Designing a minibinder for a Desulfococcaceae tetratricopeptide repeat protein

A proline in a loop between two helices marks this site on the target, a tetratricopeptide repeat protein from Desulfococcaceae. An aspartate follows it, and the flanking helices present leucines among charged and polar side chains.

Target sequence: MMRRLMLIALATFTFFVGASCSERRAEELFDTARLEERQNNPNHARQLYLELLKKYPDSAVAAEAQKRLQALSGNPGDQP

Starting binder: SDEERKRILERSIRDATETIKDAVSVLEDMEEAGDENEELIELLQQIIANDLKEIAAAKAALKELD

Predicted structure:
């Protein structure tokens, strides 16, 4: 029992560390870009979203980053 | 076979990733140059959005083959 739990925990830890490295960096870029938007720094937010899409297009946050980038690029419904 | 399907899916992810990187590079260049061609910006962003969907679908399909 305990040896099986230790082996499962060790395998989970190893996988989590390796798999989370790029996903964590993508999440950090995303969170930073969201903070920049809240601080009214849209140019910085766009740069961070672009970097995220370039470096981590297969990340879980990439689709939402693209949506935020499109929203920052313009408000097409506001035109006369 | 499952091996061929995995290879096709992995190629699809690589191709979509390269297209996204190229489109982002163009958008970065346009921002640096102050180019406000709204039609091209929208097209590049549509290309990125479509390729992100392709990557997500291919990754989901790869998980089903495990």
């Amino acid at each position: 029992m305990m040896r099986r739990l230790m082996l499962i925990a060790l395998a989970t830890f190893t996988f989590f560390v390796g798999a989370s490295c790029s996903e964590r960096r993508a999440e950090e870029l995303f969170d930073t870009a969201r903070l920049e938007e809240r601080q009214n720094n849209p140019n910085h937010a766009r740069q961070l979203y672009l970097e995220l899409l370039k470096k981590y297009p297969d990340s879980a946050v990439a689709a939402e980053a693209q949506k935020r980038l499109q929203a920052l690029s313009g408000n097409p419904g506001d035109q006369p | 076979s499952d091996e061929e399907r995995k290879r096709i899916l992995e190629r699809s992810i690589r191709d979509a990733t390269e297209t996204i990187k190229d489109a982002v590079s163009v958008l970065e260049d346009m921002e640096e140059a102050g180019d406000e061609n709204e039609e091209l910006i929208e097209l590049l962003q549509q290309i990125i959005a479509n390729d992100l969907k392709e990557i997500a679908a291919a990754k989901a399909a790869l998980k089903e083959l495990d």

The binder faces the site with two helices. Each variant is made from, and compared with, the best design so far, called the current lead. All structures and outcomes here are predictions, with no affinity measurements behind them.

What do Q46K and D51Q do in helix 2, where binder Gln46 grazes target Gln70 and binder Asp51 has no lasting contact?

Result: The pair is predicted to leave stability about the same and is not kept. Neither new residue holds a contact, suggesting that these positions contribute little.

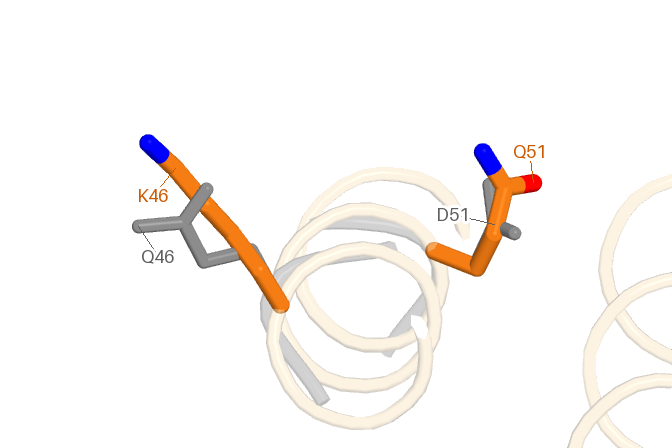
Q46K and D51Q, with old side chains gray and new ones orange; target residues, blue in close-ups, are too distant to appear here. The close-ups each come from a single predicted structure, whose polar contacts are dashed; the description keeps to bonds found in a majority of the models.

How does V24Y, L27Y, Q45Y and I55V fare as a set? Binder Val24 rests against target Leu50, Leu53 and Lys54, and binder Leu27 shares Leu50. Binder Gln45 meets target Gln70 and hydrogen bonds to Ser73, with a backbone hydrogen bond to Gln66. Binder Ile55 touches target Asp58.

Result: The variant is predicted to destabilize the complex greatly. No reliable placement emerges, perhaps because three tyrosines are too bulky for this surface.

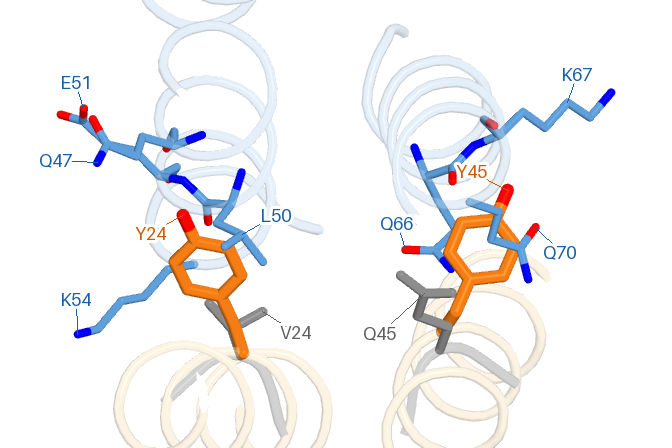
Q45Y and V24Y overlaid on the lead's pose, near target Leu50, Lys54, Gln66 and Gln70.

What follows from I20W and L27Y in helix 1, where the old residues contact target Pro57 and Leu50, respectively?

Result: Strong destabilization is predicted. The binder sits differently, and neither ring keeps a contact. The smaller aliphatic side chains probably fit better.

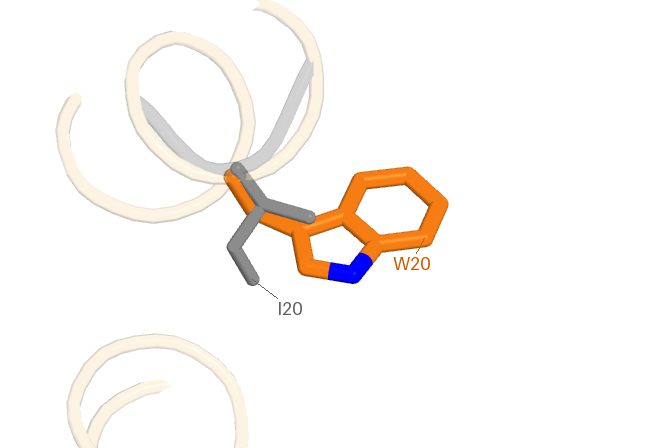
I20W, with the earlier binder overlaid on the variant's pose.

What about I20V, E31V, Q45W and L52M? Binder Ile20 touches target Pro57, binder Glu31 forms a salt bridge with target Arg46, and binder Gln45 meets target Gln70. Binder Leu52 nestles among target Leu53, Pro57, Ala62 and Gln66.

Result: Together they are predicted to destabilize the complex severely. The binder's position becomes uncertain, so contacts cannot identify the cause.

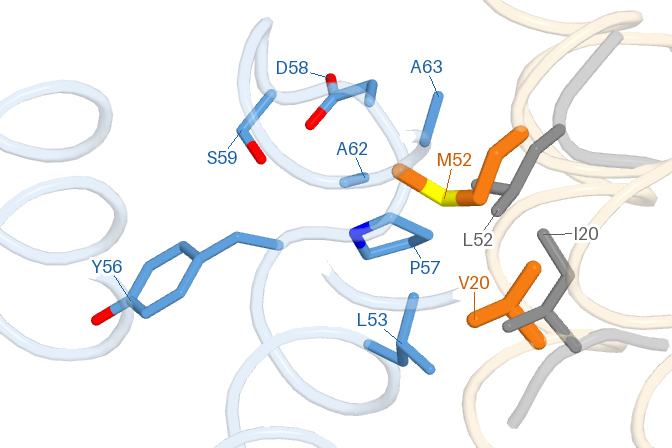
L52M and I20V overlaid on the lead's pose, near target Leu53, Pro57 and Ala62.

How does the complex respond to T17W, E31W, Q45Y and L52E? Binder Thr17, in helix 1, touches target Pro57, while the other three meet the target at Arg46, around Gln70 and around Leu53.

Result: These mutations are predicted to destabilize it. The binder shifts, and all four positions lose steady contact. A glutamate facing the largely nonpolar patch is one plausible cause.

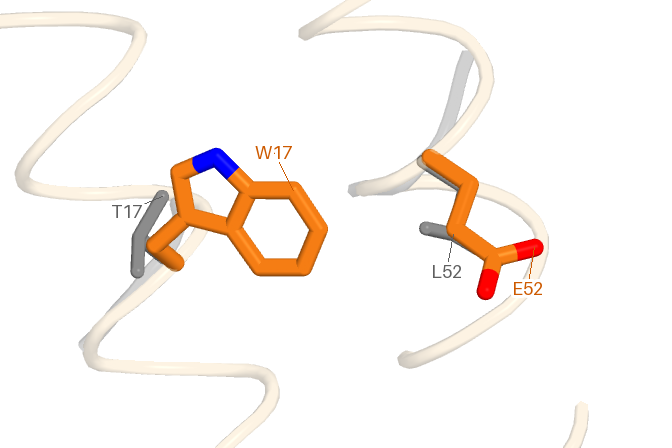
L52E and T17W, with the earlier binder overlaid on the variant's pose.

What happens with A49Q and L52F in helix 2? Binder Ala49 only brushes target Gln66, which binder Leu52 contacts along with the patch beside target Pro57.

Result: A large loss of stability is predicted, with no dependable arrangement of the two chains. Both side chains grow, so crowding may be responsible.

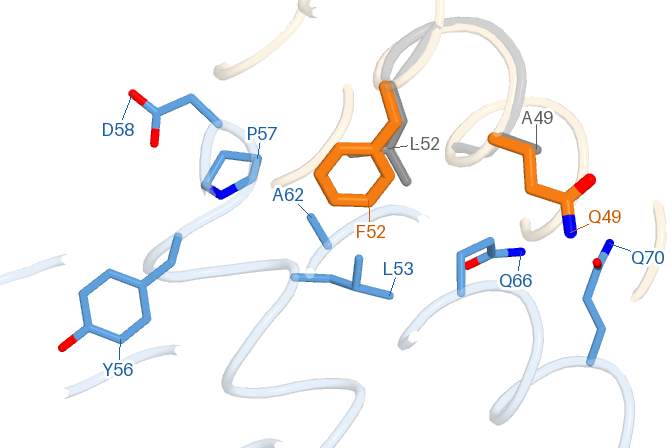
L52F and A49Q overlaid on the lead's pose, near target Leu53, Pro57, Ala62 and Gln66.

What is the effect of I20V and A49N, given that binder Ile20 leans on target Pro57 and binder Ala49 skims target Gln66?

Result: This pair is predicted to destabilize the complex sharply. Both contacts persist, but binder Ile48 loses its packing against target Leu53. That hints at a loosened interface, though it hardly explains so large an effect.

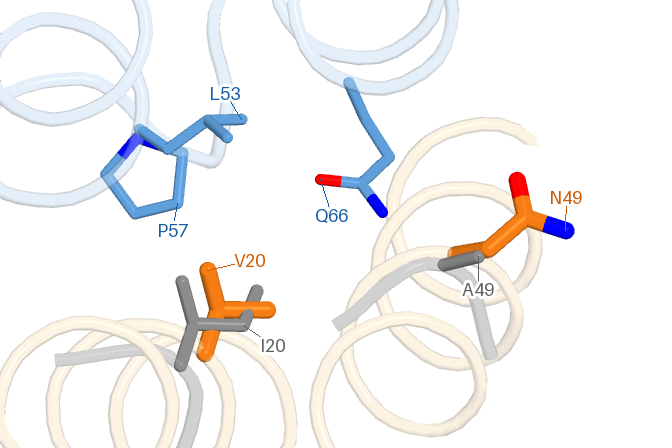
I20V and A49N with target Leu53, Pro57 and Gln66.

What comes of S25W, E28S, Q45Y and I48M? Binder Ser25 grazes target Lys54, while binder Glu28 forms a salt bridge with that lysine and touches target Leu50. Binder Gln45 and Ile48 share target Gln66, and the isoleucine also reaches target Leu53.

Result: The complex is predicted to be much less stable, and the binder cannot be placed reliably. Removing the salt bridge while adding bulk could contribute.

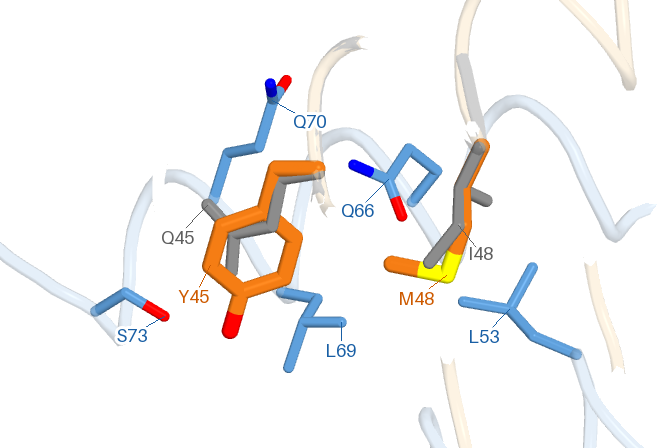
Q45Y and I48M overlaid on the lead's pose, near target Leu53, Gln66 and Leu69.

How do K21E and Q45N compare with the current lead? Binder Lys21, in helix 1, lies against target Lys54, and binder Gln45 engages target Gln66, Gln70 and Ser73.

Result: Predicted stability is essentially unchanged, and the current lead stays. The binder adopts another pose, with neither new residue in steady contact. The contacts do not explain the tie.

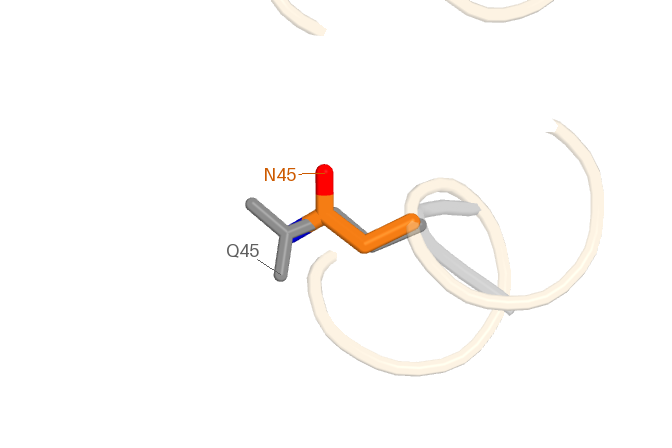
Q45N, with the earlier binder overlaid on the variant's pose.

What do V24E, S25K, E31M and A49M bring? Binder Val24 covers target Leu50, Leu53 and Lys54, and binder Glu31 pairs with target Arg46. Binder Ser25 and Ala49 lightly touch target Lys54 and Gln66, respectively.

Result: The set is predicted to destabilize the complex. In an altered pose, only binder Lys25 of the four holds a contact, with target Lys54. A charge at position 24 probably suits the target's leucines poorly.

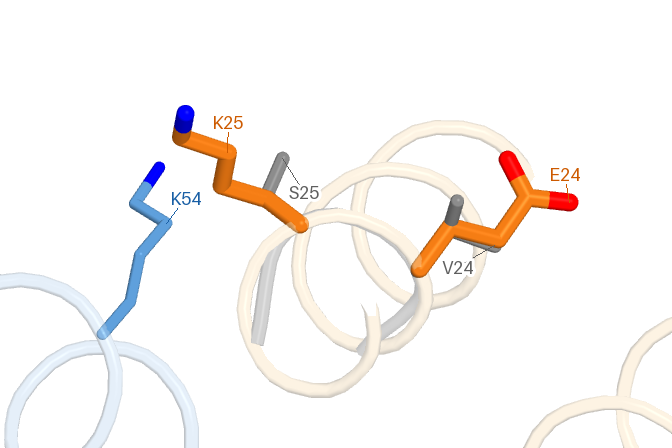
V24E and S25K near target Lys54, with the earlier binder overlaid on the variant's pose.

What if E31Y and Q45R replace the binder's salt bridge partner for target Arg46 and its hydrogen bond partner for target Ser73?

Result: The variant is predicted neither to stabilize nor to destabilize the complex appreciably, and is set aside. The binder moves and neither replacement keeps a contact, leaving the even outcome unexplained.

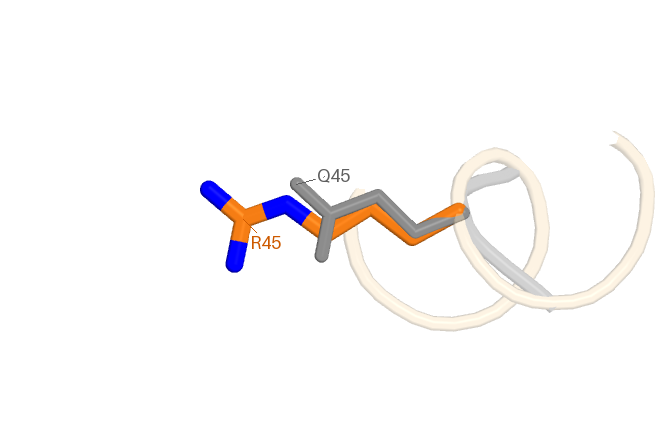
Q45R, with the earlier binder overlaid on the variant's pose.

How do K21Q, V24Q, N37D and L52K fare? Binder Lys21 and Val24 share target Lys54, binder Val24 and Leu52 share target Leu53, and Asn37 in the binder's loop has no regular partner.

Result: Destabilization is predicted. In a different pose, binder Asp37 just reaches target Gln66 and the other three disengage. Polar groups at 24 and 52 likely sacrifice hydrophobic packing.

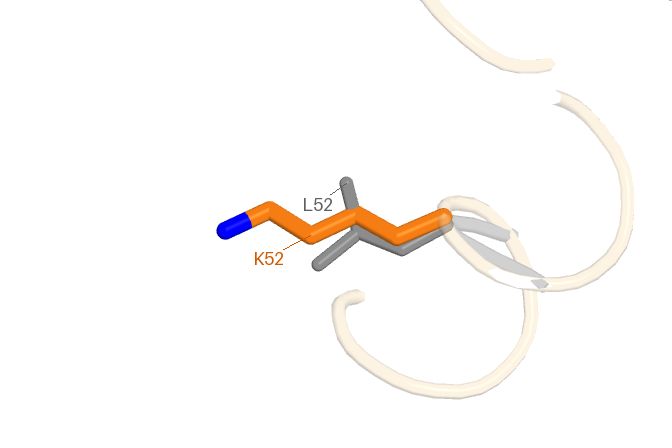
L52K, with the earlier binder overlaid on the variant's pose.

What happens when helix 2 takes Q45M, I48S, L52R and I55V? On the target, the old residues' partners include Gln70, Leu53, Pro57 and Asp58, respectively.

Result: These mutations are predicted to destabilize the complex heavily, leaving no trustworthy pose. Serine and arginine are probably poor substitutes for the two nonpolar residues against target Leu53.

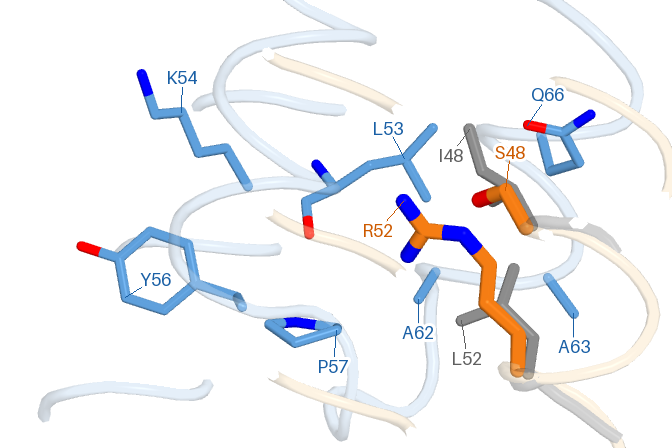
L52R and I48S overlaid on the lead's pose, near target Leu53, Pro57, Ala62 and Gln66.

What do T17R and E31L do in helix 1, where binder Thr17 touches target Pro57 and binder Glu31 pairs with target Arg46?

Result: They are predicted to stabilize the complex, and the variant becomes the current lead. Binder Arg17 forms a salt bridge with target Asp58, and binder Leu31 lies against target Arg46 and Gln47, while binder Ile55 loses contact with target Asp58. The new charge pair and packing together seem to outweigh the losses.

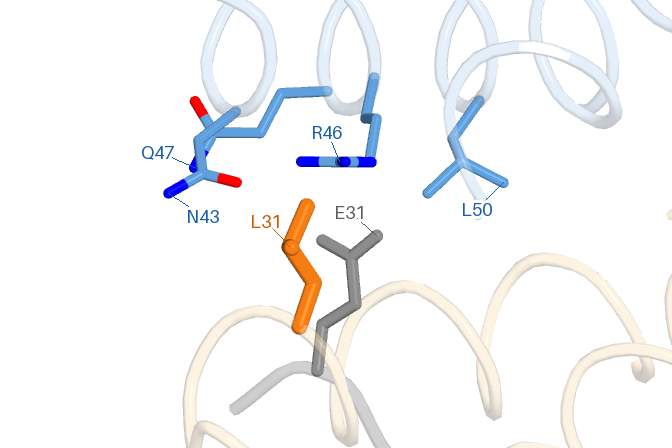
E31L with target Asn43, Arg46, Gln47 and Leu50.

What follows from Q45I and K59N in helix 2? Binder Gln45 still meets target Gln66, Gln70 and Ser73, while binder Lys59 now rests on target Asp58 and forms a salt bridge with it.

Result: A more stable complex is predicted, and both mutations carry forward. Binder Ile45 loses the Ser73 bond but keeps the backbone hydrogen bond and packs against target Gln66, Leu69 and Gln70. Binder Asn59 only grazes target Asp58, but binder Ile55 settles against target Pro57 and Asp58. Added nonpolar packing may more than repay the lost polar contacts.

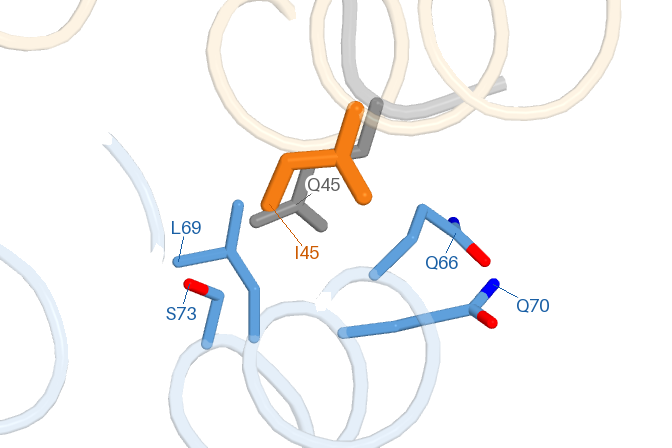
Q45I with target Gln66, Leu69, Gln70 and Ser73.

What about I8Q and S25D in helix 1, N50E in helix 2 and D66Q at the binder's tail? None of the old residues steadily contacts the target in the current lead.

Result: The variant is predicted to stabilize the complex, and all four mutations are kept. Binder Asp25 gains a salt bridge with target Lys54, while the others make no lasting contact. That bridge is the likeliest reason, although S25D is never tested alone.

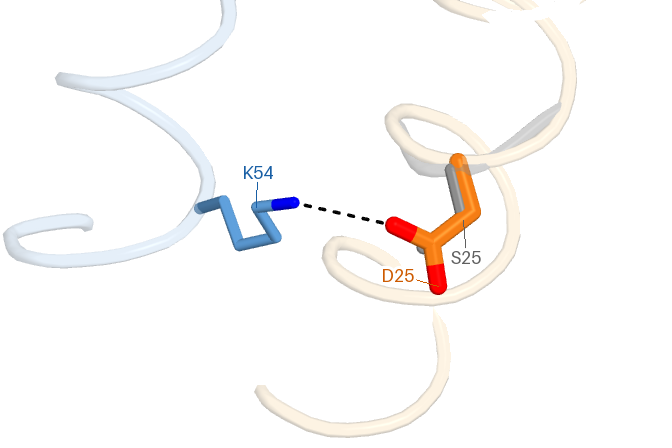
S25D with target Lys54.

This last variant is the best overall, carrying I8Q, T17R, S25D, E31L, Q45I, N50E, K59N and D66Q. Its complex is predicted to be far more stable than the starting one, and its interface is modelled with confidence.

Final binder: SDEERKRQLERSIRDARETIKDAVDVLEDMLEAGDENEELIELLIQIIAEDLKEIAAANAALKELQ

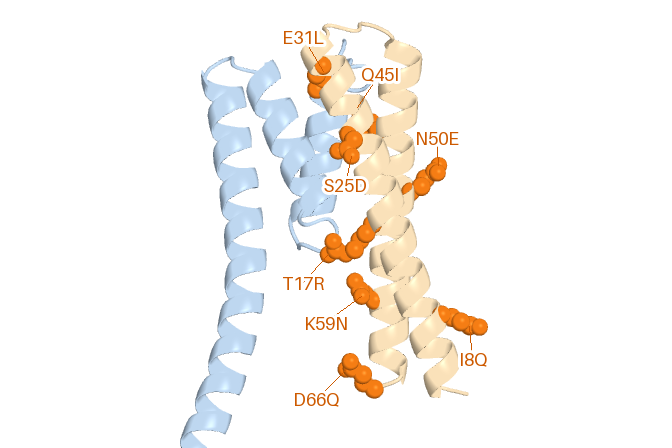
The final complex, with the target pale blue, the binder pale orange and side chains that differ from the start as orange spheres.

For this target, the predictions favor an aliphatic center. Binder Val24 and Leu27 cover target Leu50, binder Ile48 and Leu52 cover target Leu53, and binder Leu52 and Ile55 meet target Pro57. Binder Ile45 extends the packing to target Leu69, and binder Leu31 to target Arg46. Around this center they favor complementary charges: binder Arg17 for target Asp58, and binder Asp25 and Glu28 for target Lys54.

The predictions disfavor variants with polar or charged residues at binder positions 24, 48 and 52, or aromatic rings at 20, 24, 27 and 52. Every variant that replaces binder Ile20, Val24, Leu27, Ile48, Ala49 or Leu52 loses predicted stability, although always alongside other mutations. The favored approach is to preserve those nonpolar side chains and add packing and matching charges around their edge.